Nanobody variants against a universal stress protein

The target is a universal stress protein from Sutterellaceae: MKVLICTDGSTLSEKAVEAAIGVAKPLNAELVGITVIAEASLKGAPETVKRLKQIEEMTKEAGLDCTIKAVVAPAPWIGITETAKEEEVDFVVMASRGMGSIGSLLLGSETQKTLSSIDRPVLVVR

The starting nanobody, numbered sequentially along its chain, is: AVQLQASGGGFVQPGGSLRLSCAASGFADAILKRGWFRQAPGKEREFVSAINIIDGSTYYADSVKGRFTISRDNSKNTVYLQMNSLRAEDTATYYCAADLRYSSKNYYRFDYWGQGTQVTVSS

Co-folded model of the target and the binder:
């Protein structure tokens, strides 16, 4: 079993990483941890490393196998859906909102687009 | 896309040393793993070395352990292969590689490749 987890560095996405580990551990599932970098914004290399290092460390402490990947895509929802297909994941865990989203919205725009475009089960963490 | 440019190849006598360099551009800040492969004429390309950009973990083929050292300069998006105690069987075209993925169980898989640089070890 393979679980995709995406982080954007927010505290809510960290909760999503914790939830993905919590689900994967009893299933002895493999994790694929990603962060999506917009093609127009490749200036964030230290932040990319920080985000992926966090996933790798949390997964290692839990005793799970993890592949980390920096995904370059036109938008986060595109990166998530394409990676889920490429890696043949069984389901996706993601935050309900990303950094900079309006706090009163139930779901951020990238999460809504992921849900409308993906053909895999999704666990949305609030 | 990632673009890779390898350099530093040349002619050297057995027992000598060379240092290869591989500069990355394009999506270089998204690279998580860098590596070196080599291919002698008539042979399949073989793994030489890899480094995890996040934690600095290094990997080597048994045939080069103790003689070759991979290192990085993150400020220049460049990796190096220091090759010491060179032997005739090290003669090959050396390719640098990069990947936007890392896993400790699959450290030898790479999606992006540079043009090769020739290393010739001959007396």
């Amino acid at each position: 079993m393979k679980v995709l987890i995406c982080t954007d560095g927010s505290t809510l996405s960290e909760k999503a990483v914790e939830a993905a580990i919590g689900v994967a551990k009893p299933l002895n599932a493999e994790l694929v941890g990603i962060t999506v970098i917009a093609e127009a914004s490749l200036k964030g290399a230290p932040e990319t490393v920080k985000r992926l290092k966090q996933i790798e460390e949390m997964t290692k402490e839990a005793g799970l196998d993890c592949t980390i990947k920096a995904v370059v895509a036109p938008a986060p929802w595109i990166g998530i859906t394409e990676t889920a297909k490429e890696e043949e994941v069984d389901f996706v865990v993601m935050a309900s909102r990303g950094m900079g989203s309006i706090g009163s919205l139930l779901l951020g725009s990238e999460t809504q687009k992921t849900l409308s475009s993906i053909d895999r089960p999704v666990l949305v963490v609030r | 896309a990632v673009q890779l440019q390898a350099s530093g190849g040349g002619f050297v006598q057995p027992g000598g040393s060379l240092r290869l360099s591989c500069a990355a551009s394009g999506f270089a800040d998204a690279i998580l793993k860098r590596g070196w492969f080599r291919q002698a004429p008539g042979k399949e390309r073989e793994f030489v070395s890899a480094i995890n950009i996040i934690d600095g973990s290094t990997y080597y083929a048994d045939s080069v352990k103790g003689r070759f050292t991979i290192s990085r300069d993150n400020s220049k998006n460049t990796v190096y292969l220091q090759m010491n105690s060179l032997r005739a069987e090290d003669t090959a075209t050396y390719y640098c590689a990069a990947d936007l993925r890392y896993s400790s169980k699959n450290y030898y898989r790479f999606d992006y490749w540079g043009q090769g640089t020739q290393v010739t070890v001959s007396s």

Every structure and outcome here is a computational prediction, and none has been measured in the lab.

How would you characterise the impact on the bound state of phenylalanine in place of the binder's Asp29, with leucine in place of Ile54? The bound state is predicted to be destabilised. In CDR1, Phe29 keeps the contact with target Ala45 and adds Ile37. In CDR2, Leu54 stays against target Val49 but trades Lys53 and Ile68 for Leu52. Binder Asn52 gains a hydrogen bond to target Glu56, while binder Tyr102 stops packing against target Ile68. Leaving Ile68 less covered may outweigh the gains. The starting design remains the template, the best so far, on which edits are made.

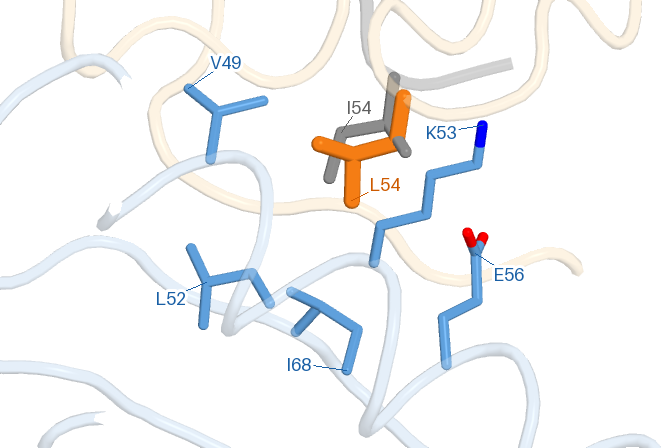
Leucine in place of Ile54 near target Val49, Leu52, Lys53 and Ile68, with the old side chain gray, the new one orange and target residues blue. Here and below, any dashes link polar atoms that lie close in one sampled model; the description keeps to bonds found in a majority of the models.

Is binding preserved, improved or reduced with valine in place of Phe27 and histidine in place of Arg101? Greatly reduced, in the prediction. Phe27 lies against target Glu39, Leu42 and Val72, and Arg101, in CDR3, against target Lys69. The shorter replacements may not reach these partners, but the binder cannot be placed reliably enough to tell.

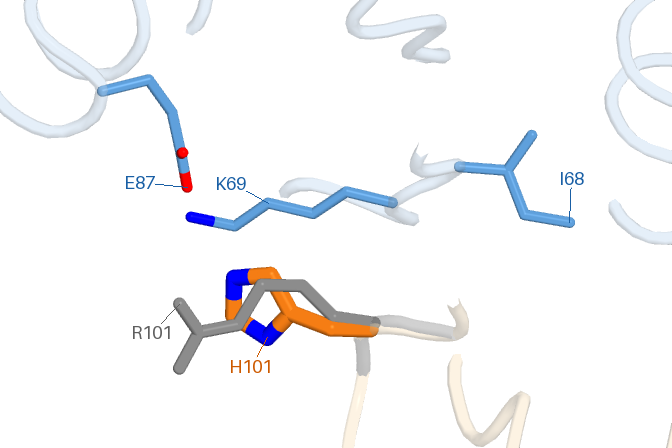
Histidine in place of Arg101, with target Ile68, Lys69 and Glu87.

What's the predicted effect on binding, of phenylalanine in place of Asp29, threonine in place of Ser57 and asparagine in place of Asp111? Positive. Where aspartate meets only target Ala45, the ring also reaches Ile37 and Leu42, a nonpolar patch that plausibly suits it better than a charge. Binder Asn52 again bonds to target Glu56, and binder Arg101 adds target Thr67. Positions 57 and 111 make no lasting contact before or after, though indirect effects are possible. All three edits enter the template.

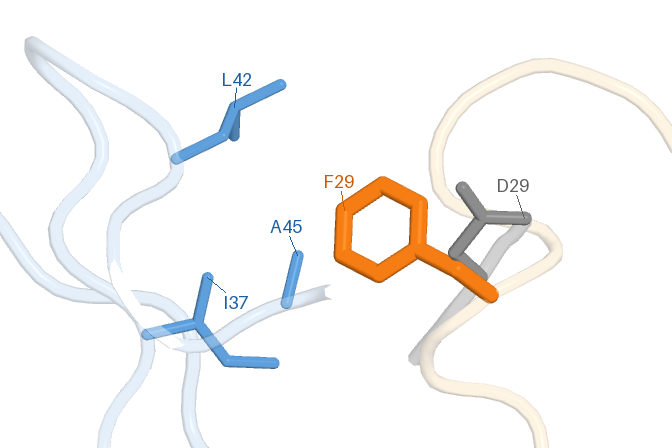
Phenylalanine in place of Asp29, with target Ile37, Leu42 and Ala45.

Does tryptophan in place of Arg101 improve binding? No, it makes predicted binding far worse. The template's arginine lies along target Thr67 and Lys69 and forms a salt bridge with Glu87. With tryptophan, no dependable complex emerges. This edit stands alone, suggesting that a bulky, neutral ring cannot replace a flexible, positive side chain here.

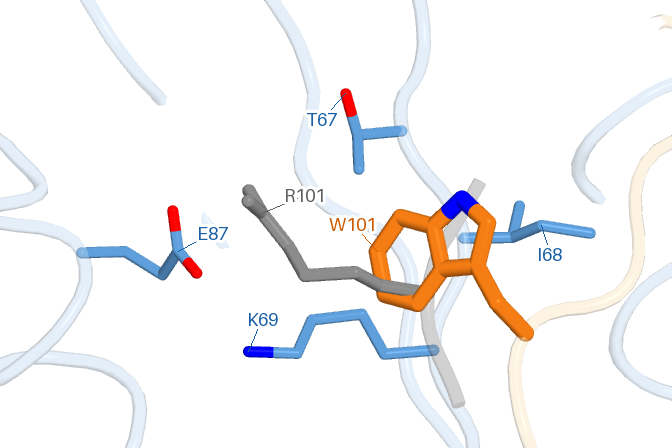
Tryptophan in place of Arg101, with target Thr67, Lys69 and Glu87.

Would you expect serine in place of Asp55 and aspartate in place of Tyr108 to help the binder engage? No, they are expected to hinder engagement. Asp55 sits near another negative charge, target Glu56, and serine removes that apparent repulsion while only grazing the glutamate. Neither residue at 108 holds a target contact, so the contacts leave this loss unexplained.

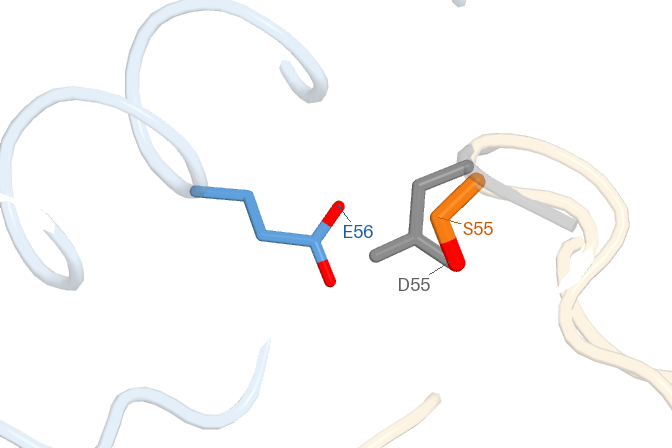
Serine in place of Asp55, with target Glu56.

What happens to complex formation with proline in place of Phe29 and phenylalanine in place of Ser103? It is predicted to be strongly disfavoured. Proline removes the ring covering target Ile37, Leu42 and Ala45 and constrains the backbone, while phenylalanine may be too large for the serine's spot against target Thr67. Either could be responsible, and the modelled arrangement is too uncertain to decide.

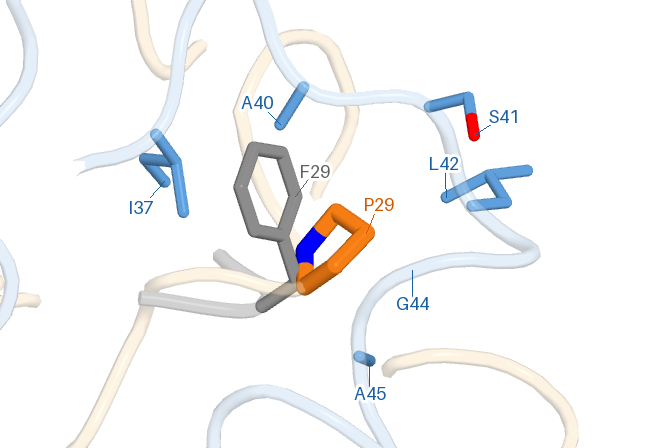
Proline in place of Phe29, with target Ile37, Leu42 and Ala45.

How does the bound state respond to tyrosine in place of Asp55 and asparagine in place of Lys105? It is predicted to be greatly destabilised. Tyr55 replaces the like-charge pairing with packing against target Lys53 and Glu56 and a hydrogen bond to the latter. However, binder Asn52 loses its own bond to that glutamate, and Asn105 hardly reaches target Asp65, where lysine packs and forms a salt bridge. The lost polar links may be worth more than the new contacts.

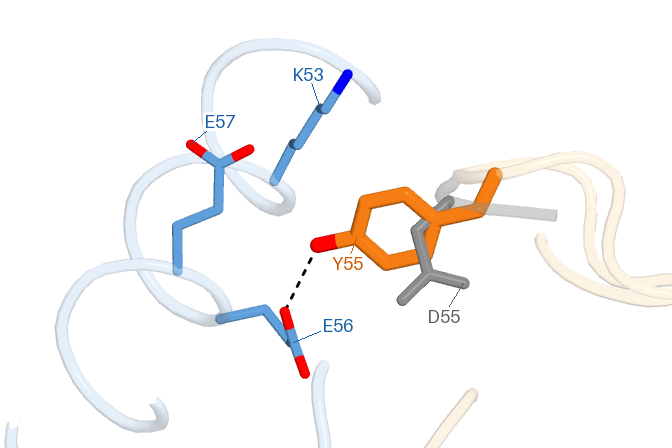
Tyrosine in place of Asp55, with target Lys53, Glu56 and Glu57.

Is binding preserved, improved or reduced with valine in place of Leu32, lysine in place of Arg101 and leucine in place of Tyr102? Predicted binding is sharply reduced. Lys101 keeps the arginine's partners, salt bridge included, and Leu102 keeps the packing and backbone hydrogen bond with target Ile68. Binder Phe29 even gains contact with target Ser41, and binder Ser104 bonds to the backbone of target Cys66. But whereas Leu32 nestles against target Leu52, Ile68 and Lys69, valine only brushes Leu52, Ile68 and Ala70. Its shorter reach is the likeliest cause, though it is not tested alone.

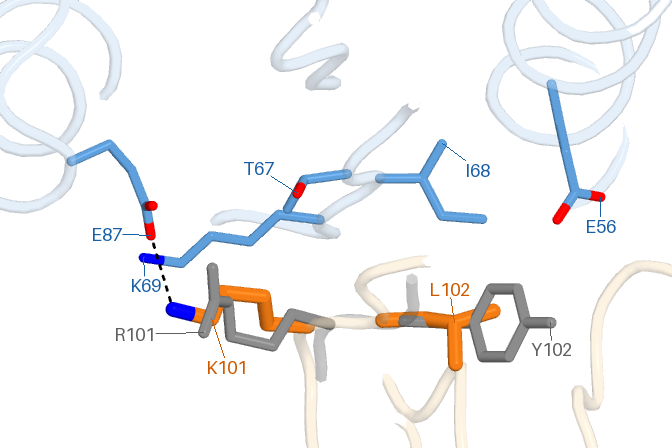
Lysine in place of Arg101 and leucine in place of Tyr102, with target Thr67, Ile68, Lys69 and Glu87.

What's the predicted effect on binding of lysine in place of Ser104 and aspartate in place of Asn106? Positive. Neither original residue has a persistent target contact. Lys104 just skims target Cys66, Asp106 finds no partner, and binder Lys105 loses its packing against target Asp65. These contacts do not account for the gain. Both edits join the template.

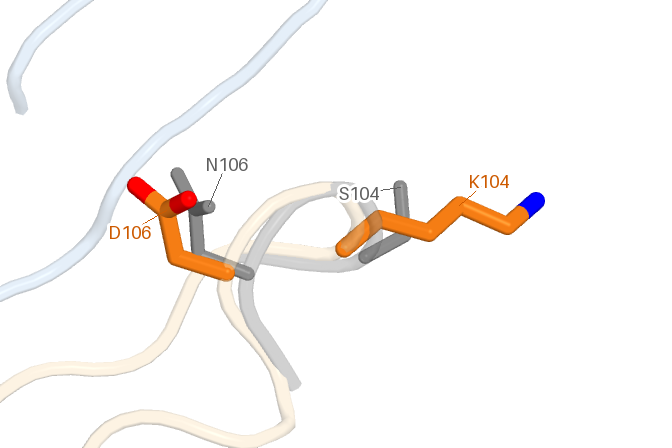
Lysine in place of Ser104 and aspartate in place of Asn106, with no target residue near enough to draw.

Does tryptophan in place of Phe29, with glycine in place of Arg101, improve binding? No, computed binding is much worse, and the binder's placement becomes uncertain. Glycine removes the side chain that meets target Thr67, Lys69 and Glu87, and tryptophan may fit less well than phenylalanine against target Ile37 and Ala45. Given the earlier sensitivity of position 101, losing arginine could be enough.

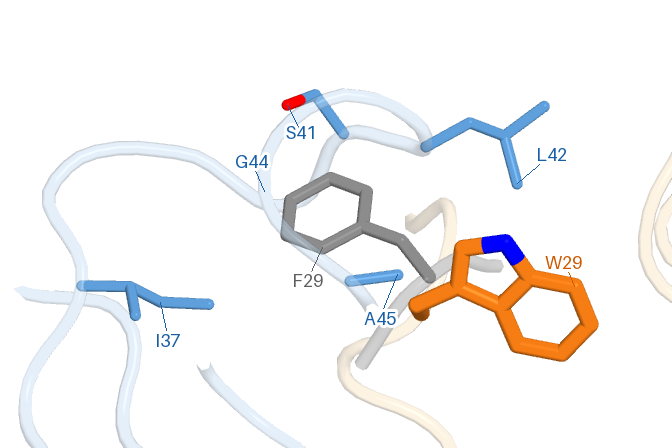
Tryptophan in place of Phe29, with target Ile37, Leu42 and Ala45.

Would you expect arginine in place of Leu100 to help engagement? No, it is predicted to hinder it severely. Leu100 makes a backbone hydrogen bond with target Ala70. Arginine instead forms a salt bridge with target Glu86 and approaches the positive Lys69. The whole binder shifts, bringing its Arg101 and Lys104 near like charges at target Lys2 and Lys60. Binder Lys105 regains its packing against target Asp65, but binder Phe27 leaves target Val72, and binder Phe29 leaves target Ile37 and Ala45. The new salt bridge seems poor compensation.

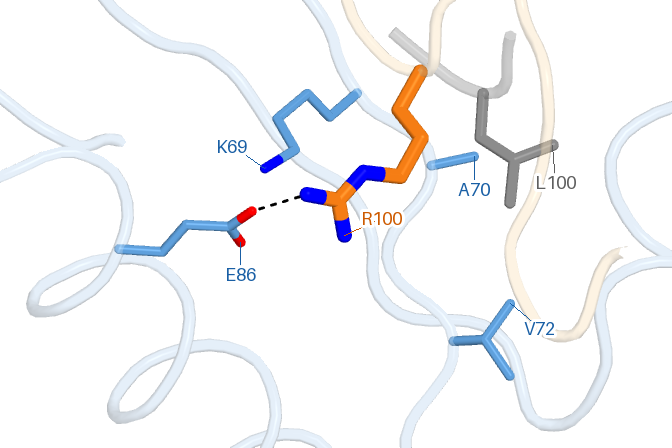
Arginine in place of Leu100, with target Lys69, Ala70 and Glu86.

What would you predict for complex formation with tryptophan in place of Ile54 and histidine in place of Arg101? It is computed to be heavily disfavoured, with no trustworthy bound structure. Tryptophan may crowd the target helix where isoleucine meets Val49 and Lys53. Histidine, short and mostly neutral, is unlikely to keep the arginine's salt bridge with target Glu87.

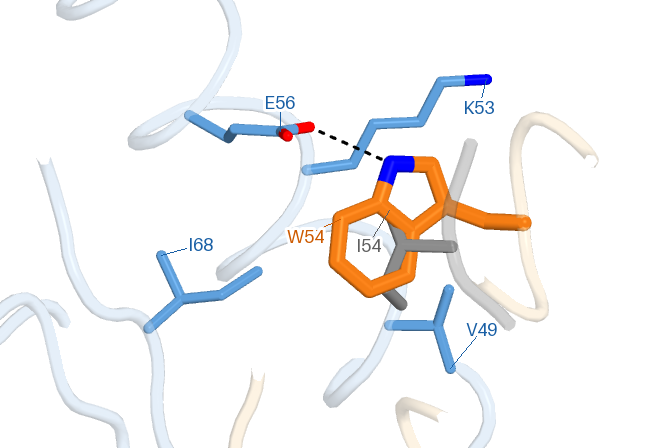
Tryptophan in place of Ile54, with target Val49, Lys53, Glu56 and Ile68.

How would you characterise the bound state with leucine in place of both Phe29 and Ser103? Greatly destabilised, according to the prediction. Leucine may cover target Ile37 and Ala45 less well than the ring, or be too bulky where serine meets target Thr67. Without a reliable structure, the two explanations cannot be separated.

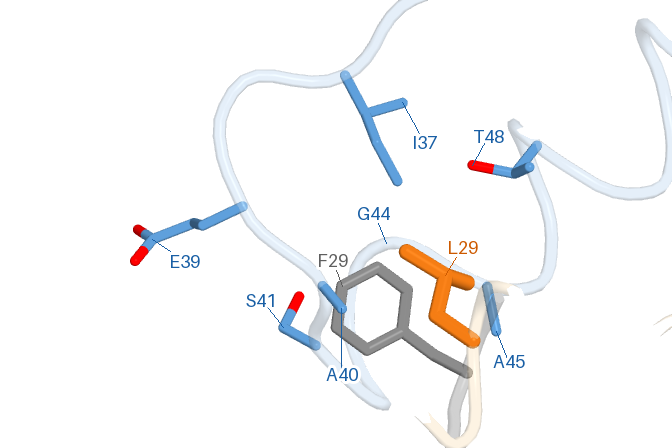
Leucine in place of Phe29, with target Ile37, Ala45 and Thr48.

Is binding preserved, improved or reduced with leucine in place of Ile54 alone? Predicted binding is improved. The side chain keeps target Lys53 and exchanges Val49 for Leu52, while binder Phe29 adds target Pro46. Leucine branches farther from the backbone, which may fit this helix better. Yet the same edit belongs to the first design, which fared worse and lost the Lys53 contact, so its value seems to depend on the surrounding sequence. The template now takes Leu54.

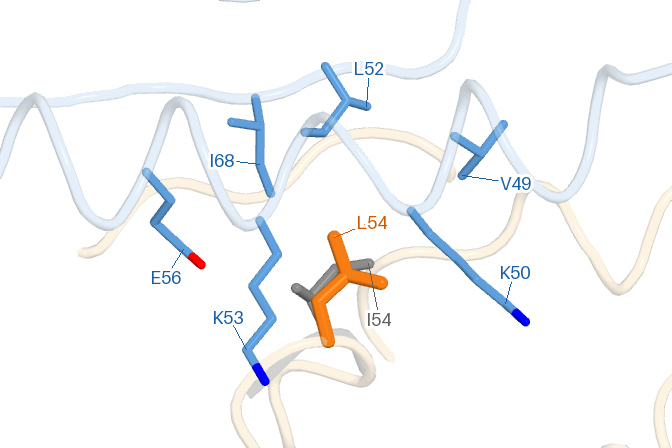
Leucine in place of Ile54, with target Val49, Leu52 and Lys53.

What's the effect on binding of serine in place of Ala30 and valine in place of Leu32? Strongly negative, as modelled. Position 30 touches the target only lightly either way. Valine again gives up leucine's close fit against target Leu52, Ile68 and Lys69. Binder Phe29 loses target Ile37 and Pro46, and binder Leu54 trades target Lys53 for Val49 and Ile68. Both designs with Val32 fall far behind, which suggests, without proving, that leucine's length matters.

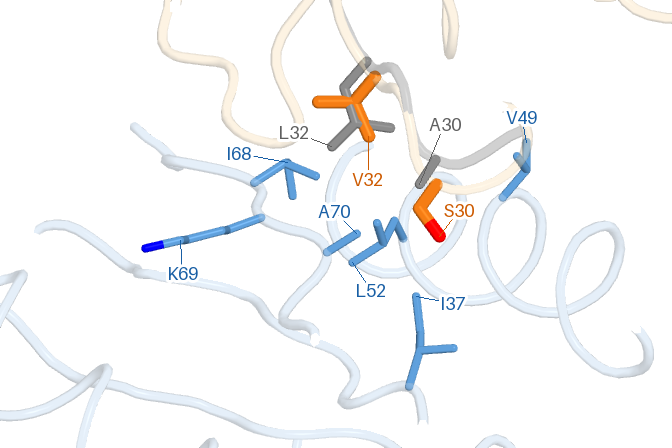
Valine in place of Leu32 and serine in place of Ala30, with target Ile37, Leu52, Ile68 and Ala70.

The best design carries Phe29, Leu54, Thr57, Lys104, Asp106 and Asn111, and is predicted to bind far better than the start: AVQLQASGGGFVQPGGSLRLSCAASGFAFAILKRGWFRQAPGKEREFVSAINILDGTTYYADSVKGRFTISRDNSKNTVYLQMNSLRAEDTATYYCAADLRYSKKDYYRFNYWGQGTQVTVSS

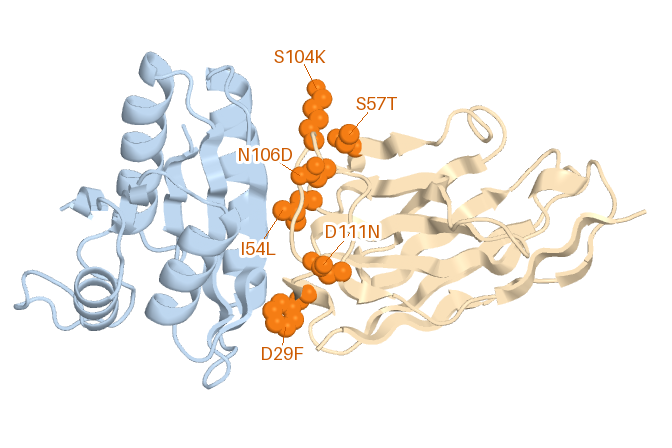
The final complex, with the target pale blue, the binder pale orange and side chains that differ from the start as orange spheres.

What, then, does this target want? The predictions favour a CDR3 that pairs with the target's strand, through backbone hydrogen bonds from binder Leu100 and Tyr102 to target Ala70 and Ile68. They favour long, positive side chains at binder positions 101 and 105, facing target Glu87 and Asp65, and perhaps a small one at 103. Nonpolar packing completes the interface: phenylalanine at 27 against target Leu42 and Val72, phenylalanine at 29 against Ile37, Ala45 and Pro46, and leucines at 32 and 54 around Leu52. Nearby, binder Asn52 bonds to target Glu56.

The predictions disfavour designs that replace Arg101, shorten Leu32 or put arginine at 100. Even the designs that relieve the apparent repulsion at Asp55 fare worse, although there, as at most positions, accompanying edits may share the blame.